The target is the ethanolamine utilization protein EutP from Desulfovibrio.

Target sequence: MNKVMLMGETGTGKGALMRVLGCDHVPRRAMAVEYCGRFIITPGEFLENRRFYSALITTAAEADILVLLQDATRGNSLFPPQFATMFNRRVAGLVTNCEAAGSKPERAERYLQNAGVREMLRVDCRTGAGVDAVRLLLA

Starting minibinder sequence: MEKILEETLDDVRVVVYAERRGDKDYIIVKVENLNTGNVVEANMSVPVTDDSFYTIVVVDDRVAFVKFERRGGRLYPKVFLAEPEDDVSKFFPQ

Structure prediction before any mutation:
């Protein structure tokens, strides 16, 4: 079973993505690592404080692929430069809300590129855009 | 749900509940800071084919690492505590 670790700022669409990908419940927003089947979800708050980076690295050891979510409607990112290089795992990026009003998907891609992510897709769970490509990536 | 662990370590109480539903175990990990009364609850559904996994729960500035081992179809949780200044890598698999 291919295990997927999801990382992203609170409200960037982790729950919507999990529902589209077939998770039967949405984990609570807690200061805890949570599981839904093959999906491992970390709190967005772990990105805000370096003391929790060892927890992210340790959690990543349980995963086959790491997925960094960047919301295309946000003008900021919590991912520091070269963040993806901290992990000894395949890392992909998802640009979420890519068809929402006011979205700037190219800006979100630049944030993910700055974080060291090379493999990325655009997705919008409301419209269904890019969902099939994401399913294939995470299969 | 069955309570499969209740431990108090220093000022932290950890309670773990679990129930098998089909091909998954549904697990609740409650961690309470007894000095503040704050509680954080982690919710998990884990495939029964996973024999070893763990979670990390943060209550205030305390970090609880809960490792699960499956033996004979039964889950056995074990709890480790850390402080913010501790080298927490010793509680995490390398």
């Amino acid at each position: 079973m291919n295990k997927v670790m999801l990382m992203g700022e609170t409200g960037t669409g982790k729950g919507a993505l999990m529902r589209v990908l077939g998770c039967d419940h949405v984990p609570r927003r807690a200061m805890a690592v949570e599981y839904c089947g093959r999906f491992i979800i970390t709190p967005g708050e772990f990105l805000e404080n370096r003391r929790f980076y060892s927890a992210l690295i340790t959690t990543a050891a349980e995963a086959d692929i790491l997925v960094l979510l960047q919301d295309a409607t946000r003008g900021n990112s919590l991912f520091p430069p070269q963040f993806a290089t901290m992990f000894n795992r395949r890392v992909a990026g998802l640009v979420t809300n890519c068809e929402a009003a006011g979205s700037k998907p190219e800006r979100a891609e630049r944030y993910l590129q700055n974080a060291g992510v090379r493999e990325m897709l655009r997705v919008d769970c409301r419209t269904g855009a890019g969902v099939d490509a994401v399913r294939l990536l995470l299969a | 749900m069955e309570k499969i662990l209740e431990e108090t370590l220093d000022d932290v109480r950890v309670v773990v509940y679990a129930e098998r539903r089909g091909d998954k175990d549904y697990i609740i990990v409650k961690v309470e800071n007894l000095n503040t009364g704050n509680v954080v609850e982690a919710n998990m559904s884990v495939p029964v084919t996973d024999d070893s996994f763990y979670t990390i729960v943060v209550v205030d500035d305390r970090v609880a690492f809960v490792k699960f081992e499956r033996r004979g179809g039964r889950l056995y949780p074990k709890v480790f505590l850390a402080e913010p200044e501790d080298d927490v890598s010793k509680f995490f698999p390398q």

All structures here are computed models, and the effects on binding are predicted from them rather than measured.

## Step 1: Y26→M

Y26→M, in the binder's third strand, is predicted to diminish binding sharply. The tyrosine only grazes target D24, yet with methionine the complex cannot be modelled reliably. So slight a contact does not explain the loss. The starting design remains the parent, the best design so far, on which each change is made.

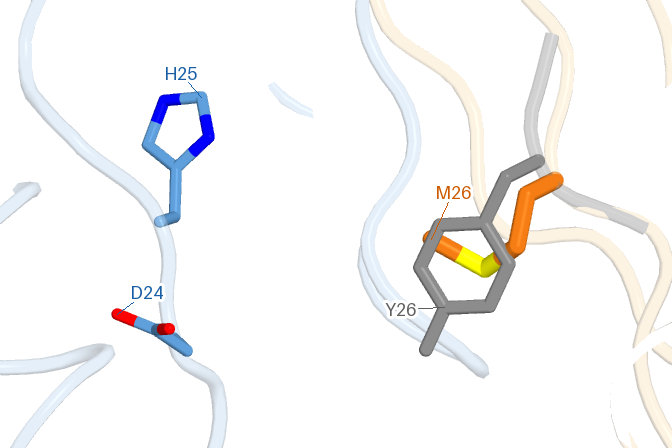
Binder change Y26→M near target D24 and H25, with the old side chain gray, the new one orange and target residues blue. Only one of the repeated predictions is pictured each time, with dashes for its possible hydrogen bonds; a bond that most other predictions lack is treated as absent in the text.

## Step 2: M44→Y

The predicted effect of M44→Y, in the fourth strand, is strongly negative. Methionine rests against target Y35, whereas the tyrosine variant has no dependable placement on the target. A rigid ring may be too bulky here, and M44 stays.

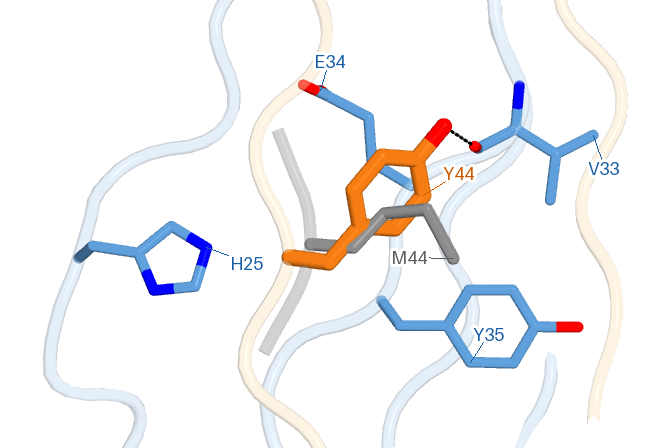
Binder change M44→Y beside target H25, V33, E34 and Y35.

## Step 3: Y54→F

With Y54→F, in the fifth strand, the design is predicted to bind far more weakly. Y54 lies against target T58 and E62, hydrogen-bonding to E62 and the T58 backbone, while its own backbone bonds to target Y35. With phenylalanine the binder shifts: the ring meets target E48, L78 and P80, and binder V46 leaves target Y35. The hydroxyl probably helps fix the binder's position, and tyrosine is retained.

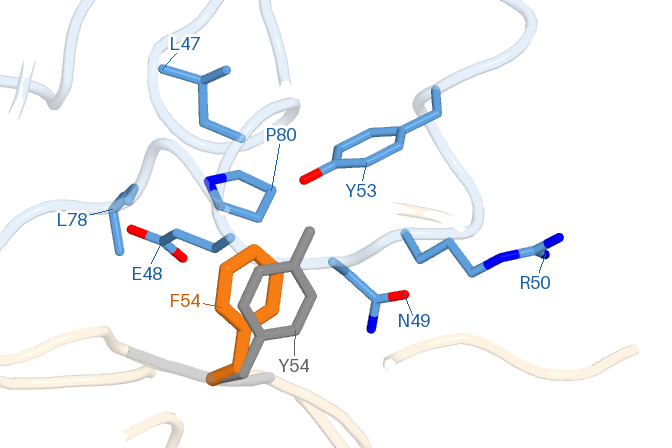
Binder change Y54→F near target E48, L78 and P80, with the old binder laid onto the new pose.

## Step 4: F92→W

F92→W, in the binder's helix, has a large negative predicted effect and is dropped. Phenylalanine contacts target T58, but tryptophan yields no convincing model of the complex, perhaps because its larger ring cannot be accommodated.

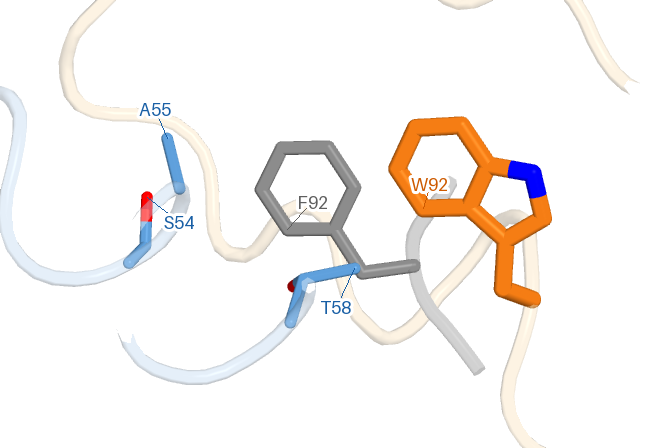
Binder change F92→W beside target S54, A55 and T58.

## Step 5: V57→F

V57→F, in the fifth strand, is predicted to diminish binding greatly. Valine sits against target A32, between two binder residues that pair with the target's backbone. Phenylalanine instead meets target G75 and N76 in a displaced complex, suggesting that the paired strands leave too little room for a ring. The parent stands.

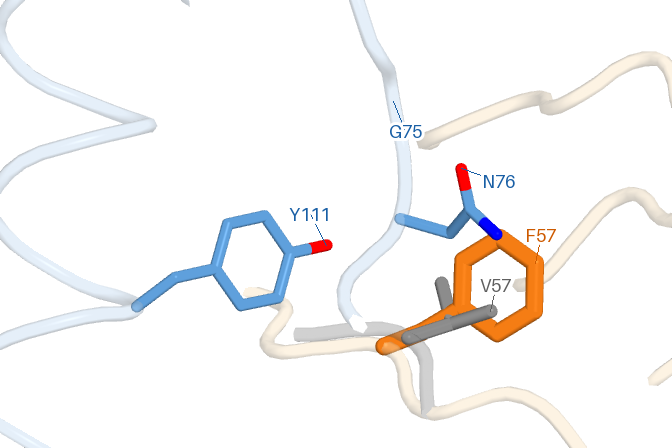
Binder change V57→F near target G75, N76 and Y111, with the old binder laid onto the new pose.

## Step 6: F92→S

F92→S leaves predicted binding about the same and is not adopted. Serine gives up most of the packing against target T58, while the backbone of binder S89 gains a hydrogen bond to that residue, possibly in compensation. Position 92 seems to tolerate shrinking better than enlargement.

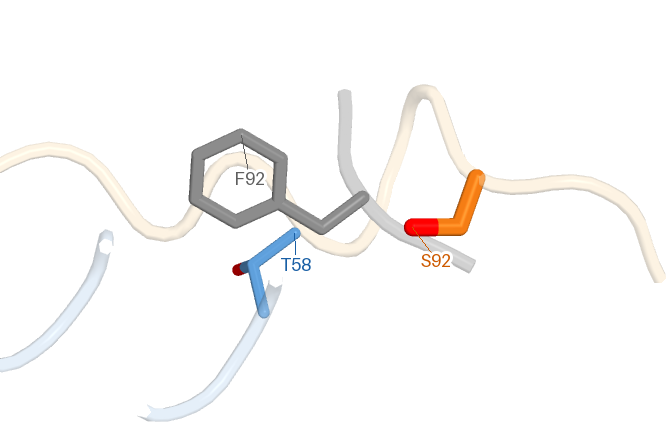
Binder change F92→S beside target T58, with the old binder laid onto the new pose.

## Step 7: V88→F

V88→F, in the binder's helix, is predicted to boost binding. Valine scarcely reaches target S54, whereas phenylalanine covers S54, A55 and T58 on a target helix. These small side chains plausibly offer a shallow surface that suits a broad ring. Binder E85 also gains a salt bridge with target R51, and this variant becomes the parent.

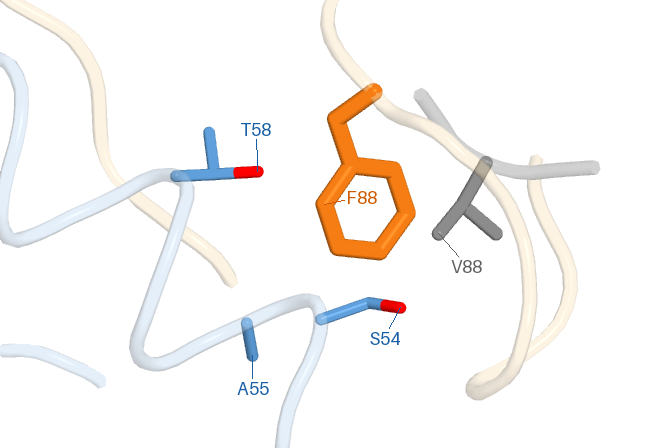
Binder change V88→F beside target S54, A55 and T58, with the old binder laid onto the new pose.

## Step 8: A42→L

With A42→L, in the fourth strand, the design is predicted to bind more weakly. Alanine only brushes target A32, V33 and E34. Leucine presses against A32 and E34, and binder E41 and N43 gain contacts with target R28, but N43 loses its backbone hydrogen bond to target E34. The added packing apparently fails to repay that loss, so alanine stays.

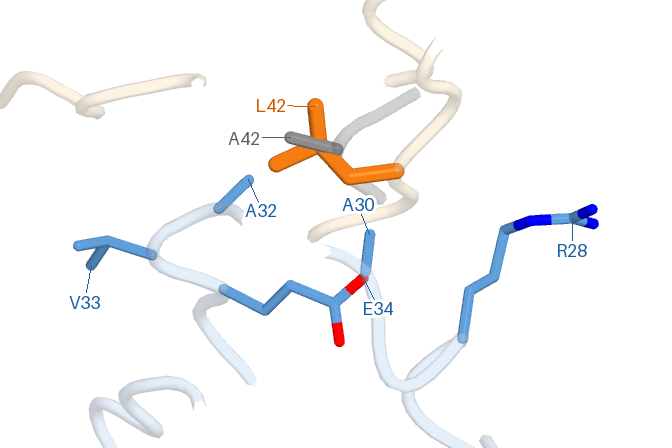
Binder change A42→L among target R28, A30, A32, V33 and E34.

## Step 9: S45→I

The predicted effect of S45→I, in the fourth strand, is positive. Isoleucine gives up serine's side-chain hydrogen bond to the backbone of target G37, but keeps the backbone pairing with target Y35 and G37 and adds packing against target H25 and C36. Target Y35 also gains backbone pairing with binder N43 and contact with binder F53. A nonpolar, β-branched residue may both favor the strand and cover more of the target. I45 joins F88 in the parent.

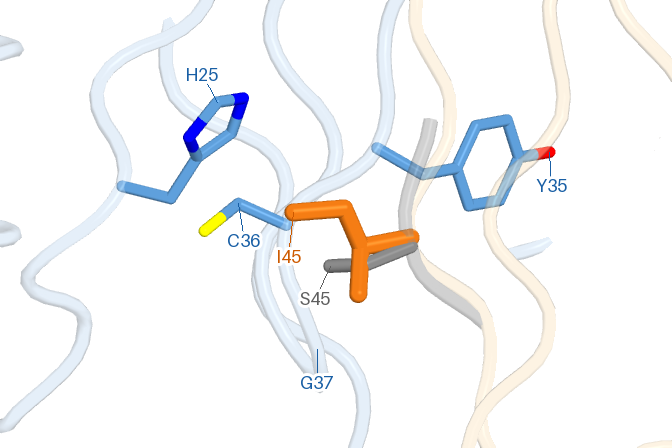
Binder change S45→I beside target H25, Y35, C36 and G37.

## Step 10: M44→L

M44→L is predicted to be roughly neutral. Leucine lies against target Y35 as methionine does, suggesting that an aliphatic side chain of similar size is sufficient. The parent keeps methionine.

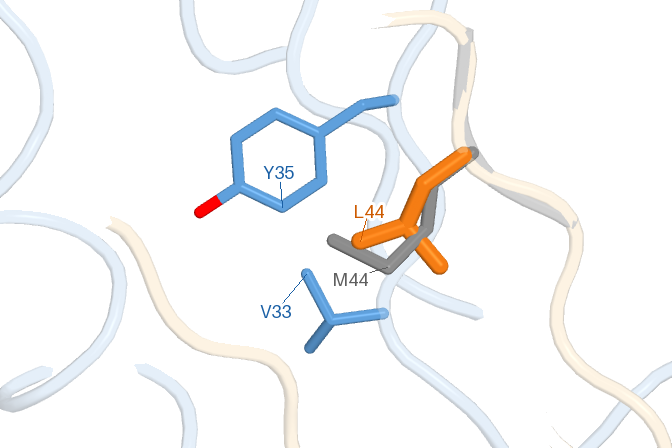
Binder change M44→L beside target V33 and Y35.

## Step 11: A42→V

A42→V is predicted to diminish binding severely and is discarded. Valine turns alanine's glancing contacts into packing on target A32 and E34, but binder N43 loses its backbone hydrogen bond to E34. Binder V40 and P47 also part from target M31 and M1, respectively. Both larger residues tried here cost the same hydrogen bond, so bulk at position 42 probably disturbs the fit between the strands.

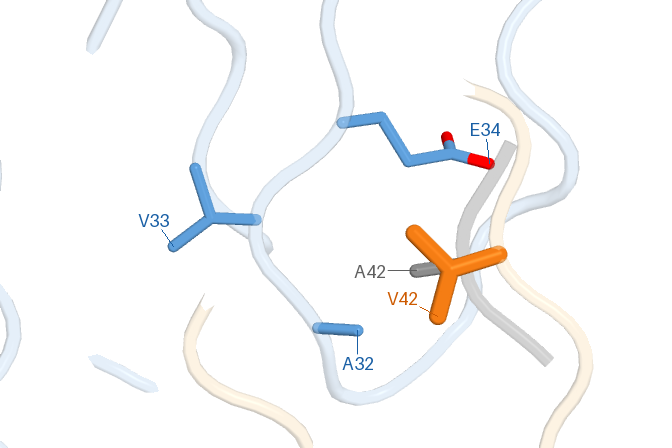
Binder change A42→V beside target A32, V33 and E34.

## Step 12: P93→N

With P93→N, in the binder's C-terminal loop, the design is predicted to bind more tightly. Neither residue makes a lasting contact with the target, and binder P47 loses its packing against target M1, so the contacts do not explain the gain. Removing proline might relax the end of the adjacent binder helix. N93 is carried forward with I45 and F88.

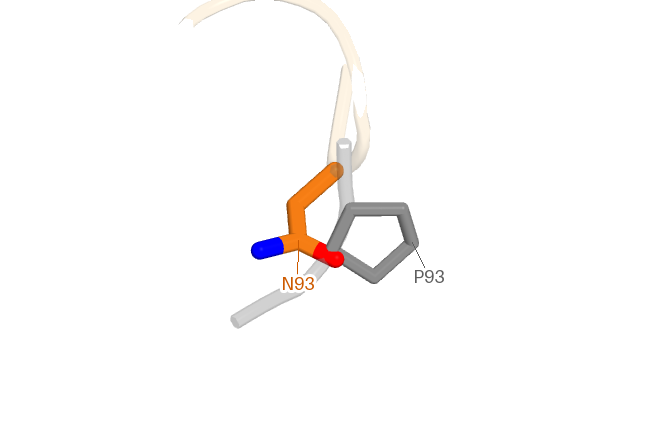
Binder change P93→N, with no target residue close enough to be drawn.

## Step 13: F88→V

The reversion F88→V has a negative predicted effect. Valine still reaches target T58 but no longer covers S54 and A55, and binder E85 loses its packing against target R51. This agrees with step 7 in suggesting that the ring's reach matters, and F88 is retained.

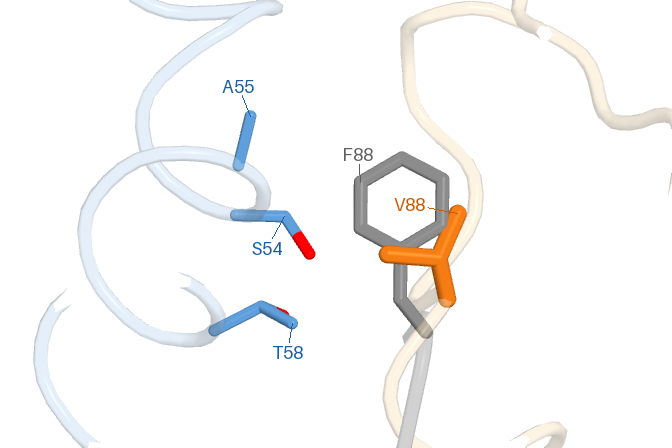
Binder change F88→V beside target S54, A55 and T58.

## Step 14: M44→W

The M44→W variant is predicted to bind much more weakly. Tryptophan keeps the contact with target Y35, adds one with E34 and hydrogen-bonds to the target V33 backbone, while the backbone of binder Y54 gains a bond to target E62. However, binder N43 loses its backbone pairing with target Y35, and binder V40 leaves target M31. As with tyrosine, a large aromatic residue appears to disrupt the strand's seating despite any contacts it adds. The parent is unchanged.

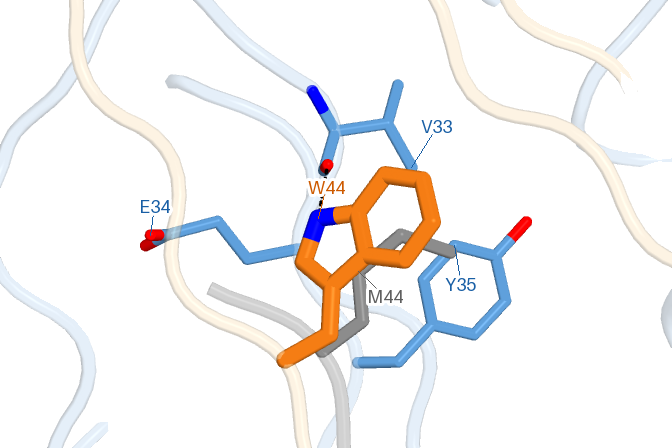
Binder change M44→W beside target V33, E34 and Y35.

## Step 15: F88→H

For F88→H, the predicted effect is strongly negative. Histidine keeps contact with target T58 but loses S54 and A55, although binder N43 and I45 gain packing against target H25. Valine loses the same helix contacts at less cost, so histidine's polarity may carry a further penalty. Phenylalanine stays.

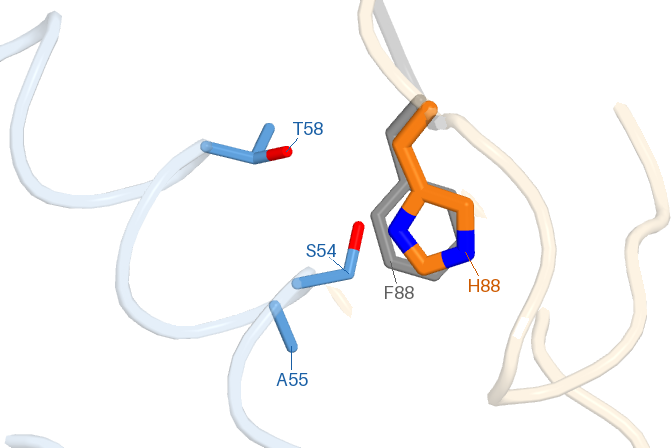
Binder change F88→H beside target S54, A55 and T58.

## Step 16: V46→M

V46→M, in the fourth strand, makes little difference to predicted binding and is not kept. Both residues rest against target Y35, and the longer side chain finds no additional partner.

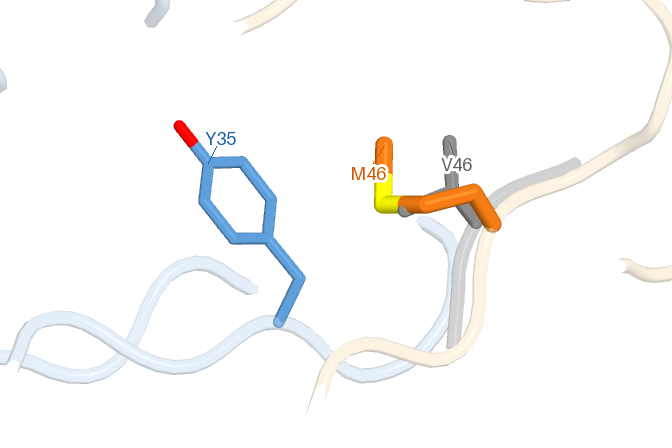
Binder change V46→M beside target Y35.

## The resulting design and the target's preferences

The best design of the series carries S45→I + V88→F + P93→N and is predicted to bind far more tightly than the starting design, with a confidently modelled interface.

Final sequence: MEKILEETLDDVRVVVYAERRGDKDYIIVKVENLNTGNVVEANMIVPVTDDSFYTIVVVDDRVAFVKFERRGGRLYPKVFLAEPEDDFSKFFNQ

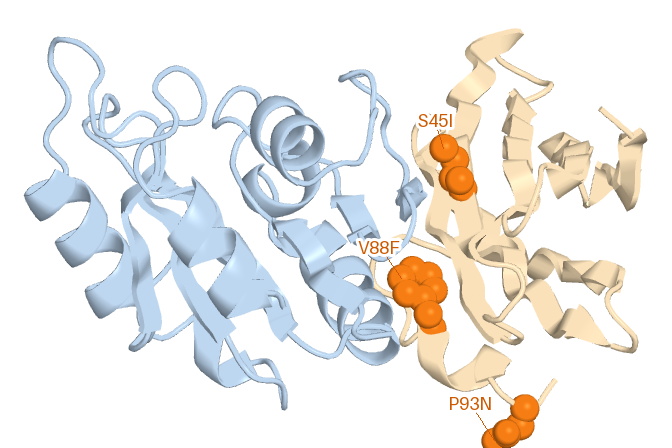
The whole final complex, with the target pale blue, the binder pale orange and the changed side chains I45, F88 and N93 as orange spheres.

The predictions favor a binder whose fourth and fifth strands pair with the target's backbone from M31 to G37, through binder N43, I45, I56 and V58. Along these strands they prefer alanine at 42, a medium aliphatic residue such as methionine or leucine at 44, isoleucine over serine at 45, and compact valine at 57. Position 46 accepts valine or methionine, while position 54 appears to need tyrosine's hydroxyl.

Against the target helix bearing S54, A55 and T58, the models favor a nonpolar ring at binder position 88. Phenylalanine or serine serves at 92, and asparagine is preferred to proline at 93, for reasons that remain unclear. Binder E41 and D50 form salt bridges with target R28 and K3, respectively, and binder D61 and E85 with target R51, though none of these positions is varied.

The predictions argue against enlarging binder positions 42 and 57, placing large aromatics at 44, tryptophan at 92 or histidine or valine at 88, and making Y54→F or Y26→M. Added packing is favored where it leaves the backbone hydrogen bonds to the target intact.